# Editing a nanobody against a HigA family antidote protein

The target was a bacterial HigA family addiction module antidote protein.

Target sequence: MSKSTRKWTPDYASPPGWLLEEYLEVRGYSQAELARRCGLSLKLISDIIAGKAQIEPETALQFEEVFGLSATVWENMEAIYQLQLDKEAEAKKVEPKPKGQSLSASRAS

Starting nanobody, numbered sequentially along the chain: QVQLQESGGGLVQAGGSLRLSCAASGSSVSTNVNGWYRQAPGKQREFVAISVLDATDYAGSVKGRFTISRDNAKNTVYLQMNSLEPEDTAVYYCNVWTVSGRYWGQGTQVTVSA

The predicted pose of the binder on its target:
Amino acid sequence: MSKSTRKWTPDYASPPGWLLEEYLEVRGYSQAELARRCGLSLKLISDIIAGKAQIEPETALQFEEVFGLSATVWENMEAIYQLQLDKEAEAKKVEPKPKGQSLSASRAS
Amino acid sequence: QVQLQESGGGLVQAGGSLRLSCAASGSSVSTNVNGWYRQAPGKQREFVAISVLDATDYAGSVKGRFTISRDNAKNTVYLQMNSLEPEDTAVYYCNVWTVSGRYWGQGTQVTVSA
């Protein structure tokens, strides 16, 4: 039984990964099918979706061939996402006074 | 909190034009991935247009007729729709992707009569 929302803390995820999943769903491709069509490894596709790998220009060109969406769009999404992560990381270094109970969020086993 | 408010839909005759607006709050449109999608009754939602920095792209069925743009000062994304056809009839949704998630507007109806 899947829930409508993720309960555990999401640490997503690049917008490119989300867009890639949307295109797979609309086209009815498995990740393995996309890998074959692009001439890329399944591991790379999986890592891009999980946000563990970036979309490099060569990969963006393969996605353009398969999906039709221009490589520049894929590359720019990656760049904006990385910039946004940097901006959020910078904001966290300057925290206000009332730091709460970050201890309570630990995954202590 | 990101919120999106769409406007500009309506009834228009074939060959006409409309401009849809998507006013954003809680996030800057200049640094987001902004998109437009549409869904006609009984059909799957389909991609219409996307804007990422200076890059834009369009679904083949609307290329040359529709233009996505944005006004950073008003924090608003637009979809200019020209040469409208009855098959463009749909609910149009704006969409933004941020690091915290993907957000949708409530949709605005566009109806193109013959």
């Amino acid at each position: 039984m899947s829930k409508s929302t993720r309960k555990w803390t999401p640490d997503y995820a690049s917008p490119p990964g989300w867009l890639l999943e949307e295109y797979l769903e609309v086209r009815g491709y498995s990740q393995a099918e996309l890998a074959r069509r692009c001439g890329l490894s399944l591991k790379l596709i999986s890592d891009i979706i999980a946000g563990k790998a970036q979309i490099e220009p060569e990969t963006a060109l393969q996605f353009e061939e398969v999906f039709g969406l221009s490589a520049t769009v894929w590359e720019n999404m990656e760049a904006i996402y990385q910039l946004q992560l940097d901006k959020e990381a910078e904001a966290k270094k300057v925290e206000p006074k009332p730091k709460g109970q970050s201890l309570s969020a630990s995954r202590a086993s | 909190q990101v919120q999106l408010q769409e406007s500009g839909g309506g009834l228009v005759q074939a060959g006409g034009s409309l401009r849809l607006s998507c006013a954003a709050s809680g996030s800057s449109v200049s640094t987001n991935v902004n998109g437009w999608y549409r869904q006609a009754p009984g059909k799957q939602r389909e991609f219409v247009a996307i804007s990422v920095l200076d890059a834009t792209d369009y679904a083949g069925s609307v290329k040359g007729r529709f233009t996505i743009s944005r006004d950073n000062a008003k924090n608003t994304v637009y979809l200019q729709m020209n040469s409208l056809e009855p098959e463009d009839t749909a609910v149009y949704y704006c969409n933004v992707w941020t690091v915290s998630g993907r957000y949708w507007g409530q949709g605005t109806q566009v109806t193109v009569s013959a």

All structures and binding effects described here were predicted, and none were measured.

## V33I+R102Y

In the starting nanobody, V33 in CDR1 rested against target M77, while R102 in CDR3 lay against target W18 and formed a salt bridge with target E22. The double mutation was predicted to compromise affinity. No reliable pose emerged, so the new contacts were unknown. Tyrosine lacks arginine's charge, but either edit could have been responsible.

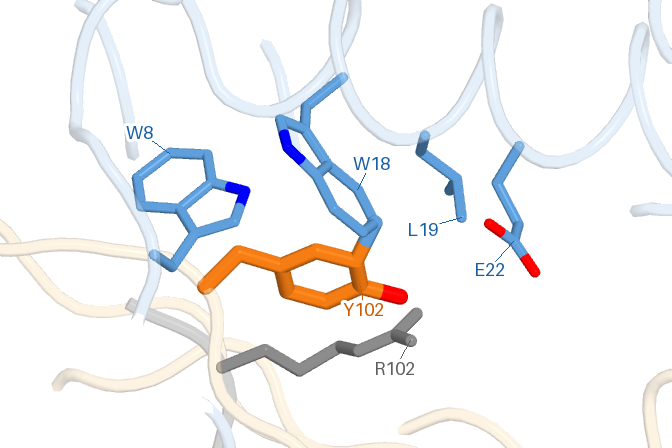
R102Y near target W8, W18, L19 and E22, with the old side chain gray, the new one orange and target residues blue. Each close-up shows one of several predicted models, with close polar atoms joined by dashes; the discussion ignores those that don't recur across predictions.

## A55Q+D57N+W97Y

In CDR2, A55 grazed target V73 and D57 had no lasting contact; W97 in CDR3 pressed against target W18 and L19. Binding was expected to decrease relative to the working design, still the starting sequence. This mutant also could not be placed confidently. Tyrosine's smaller ring may have covered the hydrophobic patch less well.

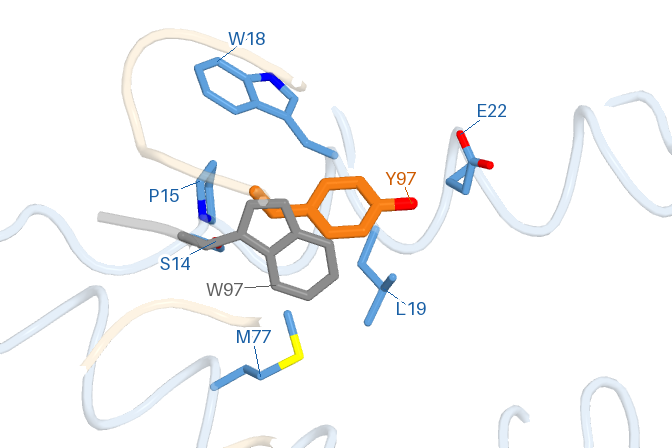
W97Y near target S14, P15, W18, L19, E22 and M77.

## D57P+R102T

These edits replaced the uncommitted D57 and the R102 that engaged target W18 and E22. The modelled complex showed severely impaired binding, and its arrangement was uncertain. Threonine is short and neutral, and proline restricts the backbone, so both edits were plausible causes.

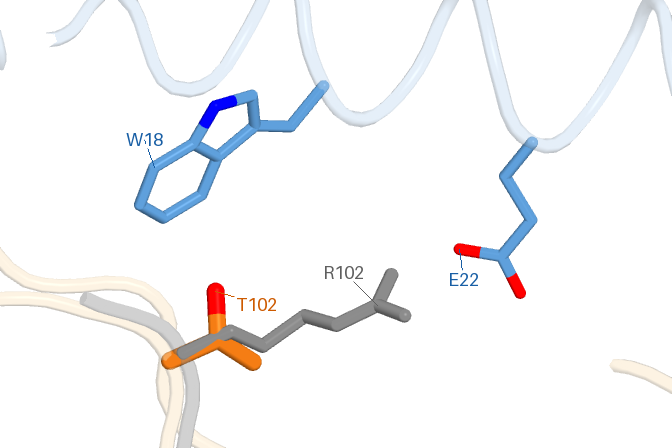
R102T overlaid on the earlier pose, with target W18 and E22.

## I50L+V52I+V99K

In CDR2, I50 only brushed target L19, and V52 sat against target V73 and M77. V99 in CDR3 contacted target Y81 and Q84. With these edits, the nanobody became a much tighter predicted binder, and this mutant became the working design.

L50 now met target Y23, and I52 added target L69 to its partners. K99 kept valine's contacts, formed a salt bridge with target E88, and made backbone hydrogen bonds to target D11 and A13. Binder N32, T98 and S100 also gained hydrogen bonds to the target's D11–Y12 loop, although binder V33 left target M77. Lysine probably suited the site because its hydrocarbon stem can pack while its tip reaches an acid, but the credit belonged to the three edits together.

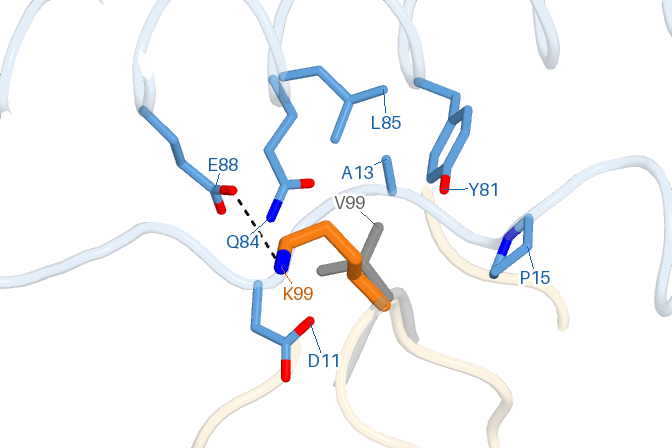
V99K in the new pose, with target D11, A13, P15, Y81, Q84, L85 and E88.

## L50R+K99A

Binder L50 lay against target Y23, and K99 reached target Y81, Q84 and E88. The mutation lowered predicted affinity. R50 contacted target L19 and paired with target E22, which binder Y37 no longer packed against. A99 kept the backbone hydrogen bonds and target Y81 but lost Q84 and E88. The new salt bridge apparently did not repay the lost packing and the old charge pair.

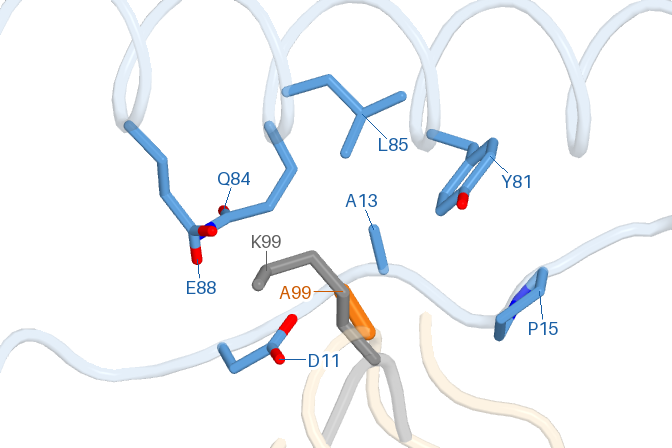
K99A near target D11, A13, P15, Y81, Q84, L85 and E88.

## L53G+W97K+R102K

L53 in CDR2 covered target N76 and I80. Binder W97 touched target S14, W18, L19 and E22, and R102 paired with E22. Binding was expected to fall far below that of the working design. The pose shifted, leaving G53 barely in reach of target Y12. K97 kept target W18 and paired with target E21, while K102 paired with target E22 and E25. Extra salt bridges seemed a poor exchange for two large hydrophobic side chains.

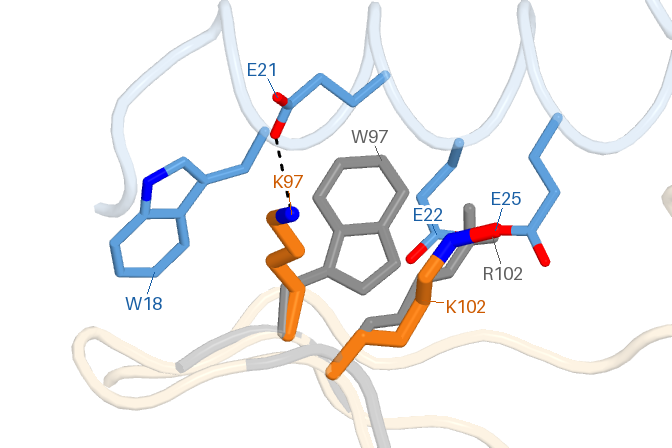
W97K and R102K in the new pose, with target W18, E21, E22 and E25.

## N32G+T98D+K99P

N32 in CDR1 hydrogen-bonded to target Y12 and S14, T98 in CDR3 to target D11, and K99 to target D11 and A13 while pairing with E88. Following these edits, predicted binding was greatly impaired. The nanobody moved: G32 lost steady contact, D98 grazed target W18, and P99 leaned on target Y12 and W18. Binder S100 also released target D11. Aspartate may have repelled D11, and proline has no backbone NH to donate.

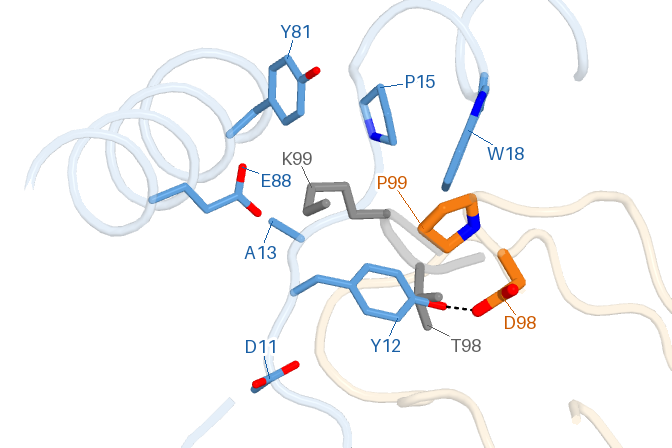
T98D and K99P with target D11, Y12, A13, P15, W18, Y81 and E88.

## L50A+L53R+D57H

Binder L50 packed against target Y23, and L53 against target N76 and I80. In the working design, D57 now hydrogen-bonded to target Y23 and formed a salt bridge with target R27. The mutant was predicted to be a much weaker binder, with no dependable pose. Losing two leucines and an acid together probably undermined CDR2's hold on the target's helices.

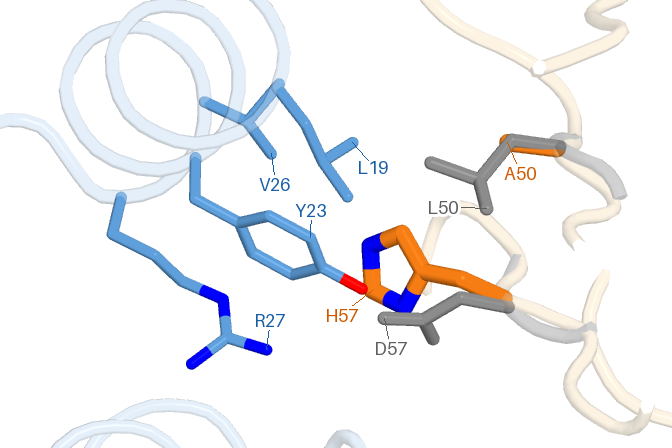
L50A and D57H overlaid on the earlier pose, with target L19, Y23, V26 and R27.

## N32D+D57V+R102Y

All three binder residues made polar contacts: N32 with target Y12 and S14, D57 with target Y23 and R27, and R102 with target E22. The mutation sharply compromised computed affinity. Its structure was unresolved, but neither valine nor tyrosine could have preserved a salt bridge, a likely part of the cost.

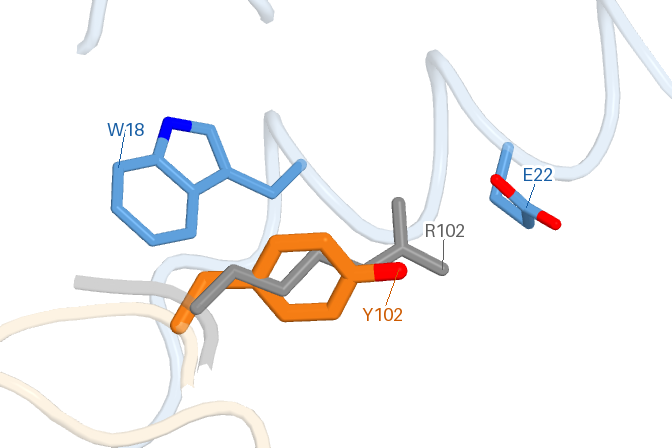
R102Y overlaid on the earlier pose, with target W18 and E22.

## T31L+G101D

T31 in CDR1 hydrogen-bonded to the backbone of target Y12, and G101 in CDR3 skimmed target W18. Binding was expected to increase, and this mutant became the working design.

L31 made no steady contact, and D101 still only skimmed W18. Elsewhere, binder S28 and S30 settled against target D11 and Y12, and V33 regained target M77, while N32 lost its bond to the Y12 backbone. The edited residues' own contacts did not explain the gain; an indirect adjustment of the loops was one possibility.

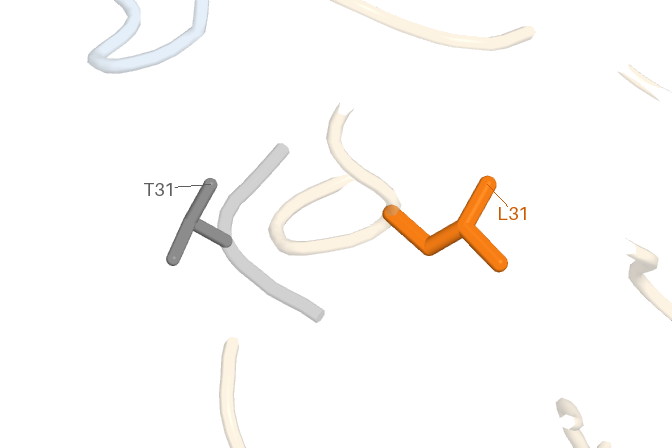
T31L in the new pose, with no target residue close enough to draw.

## S28D+K99G+D101S

S28 in CDR1 touched target P10 and hydrogen-bonded to the backbone of target D11. Binder K99 contacted target D11, Y81 and E88, and D101 grazed target W18. The resulting complex showed much poorer predicted binding. D28 moved to target Y12, and S101 remained marginal. G99 made backbone bonds to target D11 and A13 but lost Y81 and E88. As with K99A, backbone bonding seemed insufficient, though adding an acid near target D11 may also have hurt.

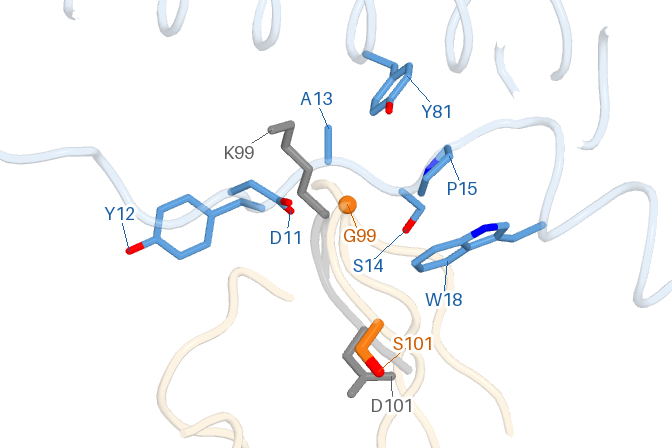
K99G and D101S with target D11, Y12, A13, S14, P15, W18 and Y81.

## L50Q+D57K+R102Y

Binder L50 and D57 both contacted target Y23, and D57 paired with target R27. Binder R102 now lay on target W18 and paired with target E21. These edits made the nanobody a far weaker predicted binder, whose position was uncertain. Lysine at 57 would have faced a like charge in R27, although the other edits also removed favorable chemistry.

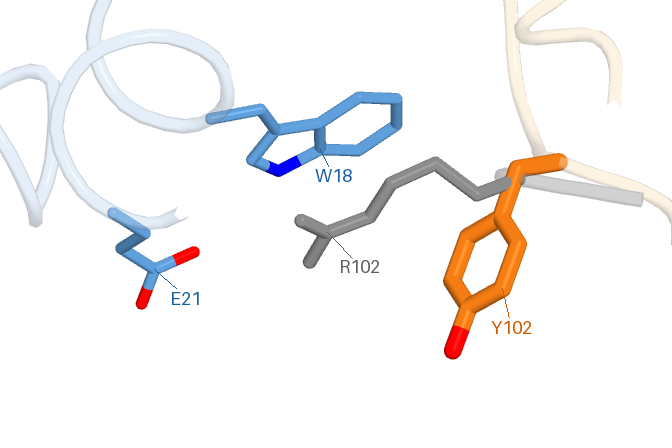
R102Y overlaid on the earlier pose, with target W18 and E21.

## A55P+R102P

Binder A55 lightly touched target L69 and V73, while R102 engaged target W18 and E21. The two prolines were predicted to reduce affinity greatly, and no trustworthy pose was found. They may have distorted CDR2 and CDR3, besides removing the arginine's charge.

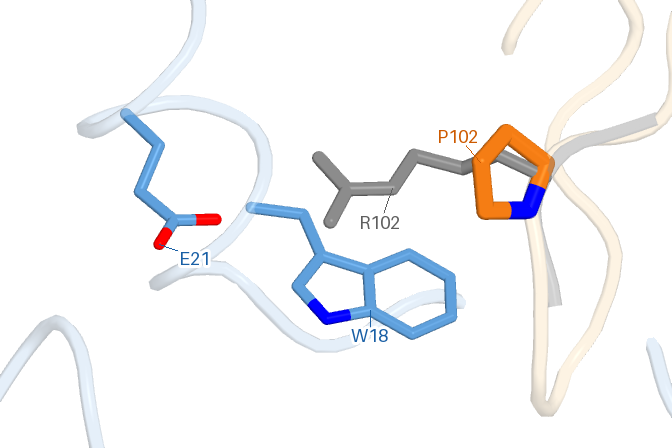
R102P overlaid on the earlier pose, with target W18 and E21.

## S27V+S28N

In CDR1, S27 had no regular partner, whereas S28 nestled against target P10 and D11. Binding was expected to decrease relative to the working design. V27 brushed target D11, and N28 bonded to D11 through its own backbone but lost P10. Binder N32 and V33 gained hydrogen bonds to target S14, yet binder S30, V33 and I52 lost packing with target Y12, M77 and L19, respectively. That packing may have been worth more than the added bonds.

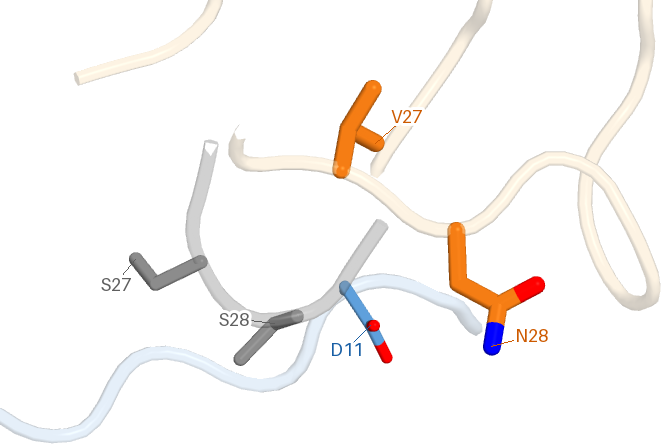
S27V and S28N in the new pose, with target D11.

## D57N+K99P

Binder D57 and K99 formed salt bridges with target R27 and E88, respectively. Following the edits, computed binding was badly impaired, and the complex could not be modelled confidently. Asparagine resembles aspartate in shape but is neutral, so losing both charge pairs was a likely cause, along with proline's backbone constraint.

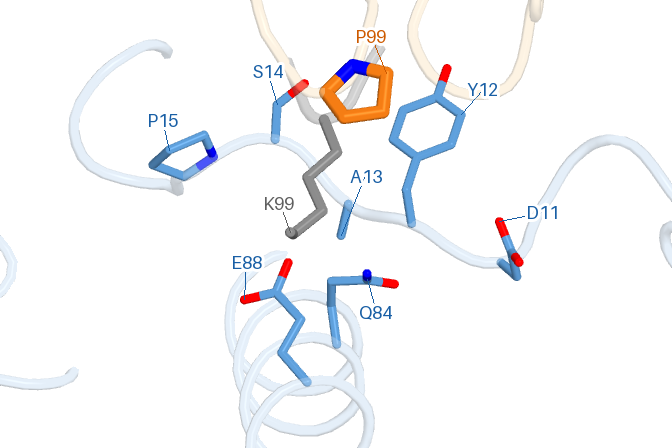
K99P near target D11, Y12, A13, S14, P15, Q84 and E88.

## I52G+D57P+T98D

Binder I52 sat among target L19, L69, V73 and M77; D57 held target Y23 and R27; and T98 touched target D11 and S14. The mutant was predicted to bind far more weakly and had no convincing pose. Glycine would have vacated a hydrophobic site, while the other edits removed an acid near R27 and placed one near D11.

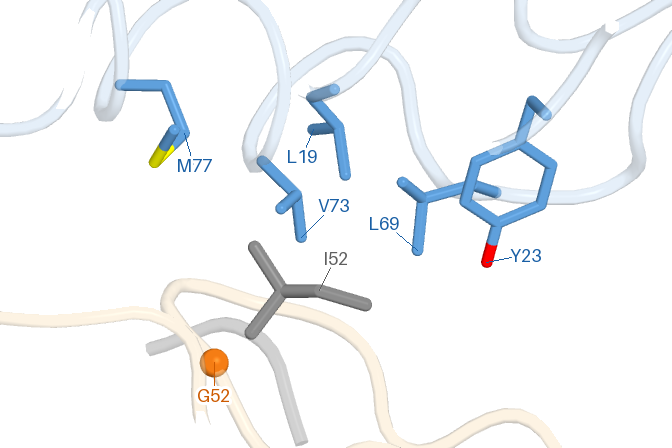
I52G overlaid on the earlier pose, with target L19, Y23, L69, V73 and M77.

## The final design

The best design carried I50L+V52I+V99K and T31L+G101D. It had a confidently modelled interface and was predicted to bind far better than the starting nanobody.

Final sequence: QVQLQESGGGLVQAGGSLRLSCAASGSSVSLNVNGWYRQAPGKQREFVALSILDATDYAGSVKGRFTISRDNAKNTVYLQMNSLEPEDTAVYYCNVWTKSDRYWGQGTQVTVSA

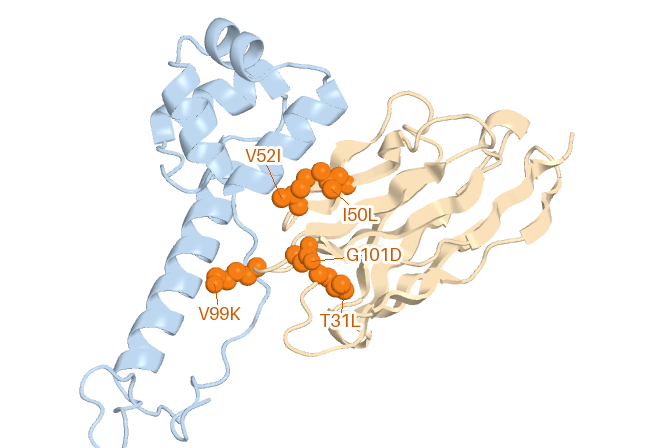
The final complex, with the target pale blue, the binder pale orange and side chains differing from the start as orange spheres.

## What this target wants from a binder

Every mutant combined edits, so preferences at single positions remained inferences. The predictions favored a hydrophobic center: binder L50 on target Y23, I52 among target L19, L69, V73 and M77, L53 on target N76, M77 and I80, and W97 against target W18 and L19. Binder V33, Y37 and F47 added packing with target M77, E22 and V26, respectively.

Around that center, they favored complementary charges: an acid at binder 57 for target R27, lysine at 99 for target E88, and arginine at 102 for target E21 or E22. Small polar residues at binder 28, 98 and 100 supplied hydrogen bonds to the target's D11–S14 loop.

The predictions disfavored mutants that shrank the hydrophobic side chains or traded them for charges, removed those flanking salt bridges, put acids beside target D11, or introduced proline into CDR2 or CDR3.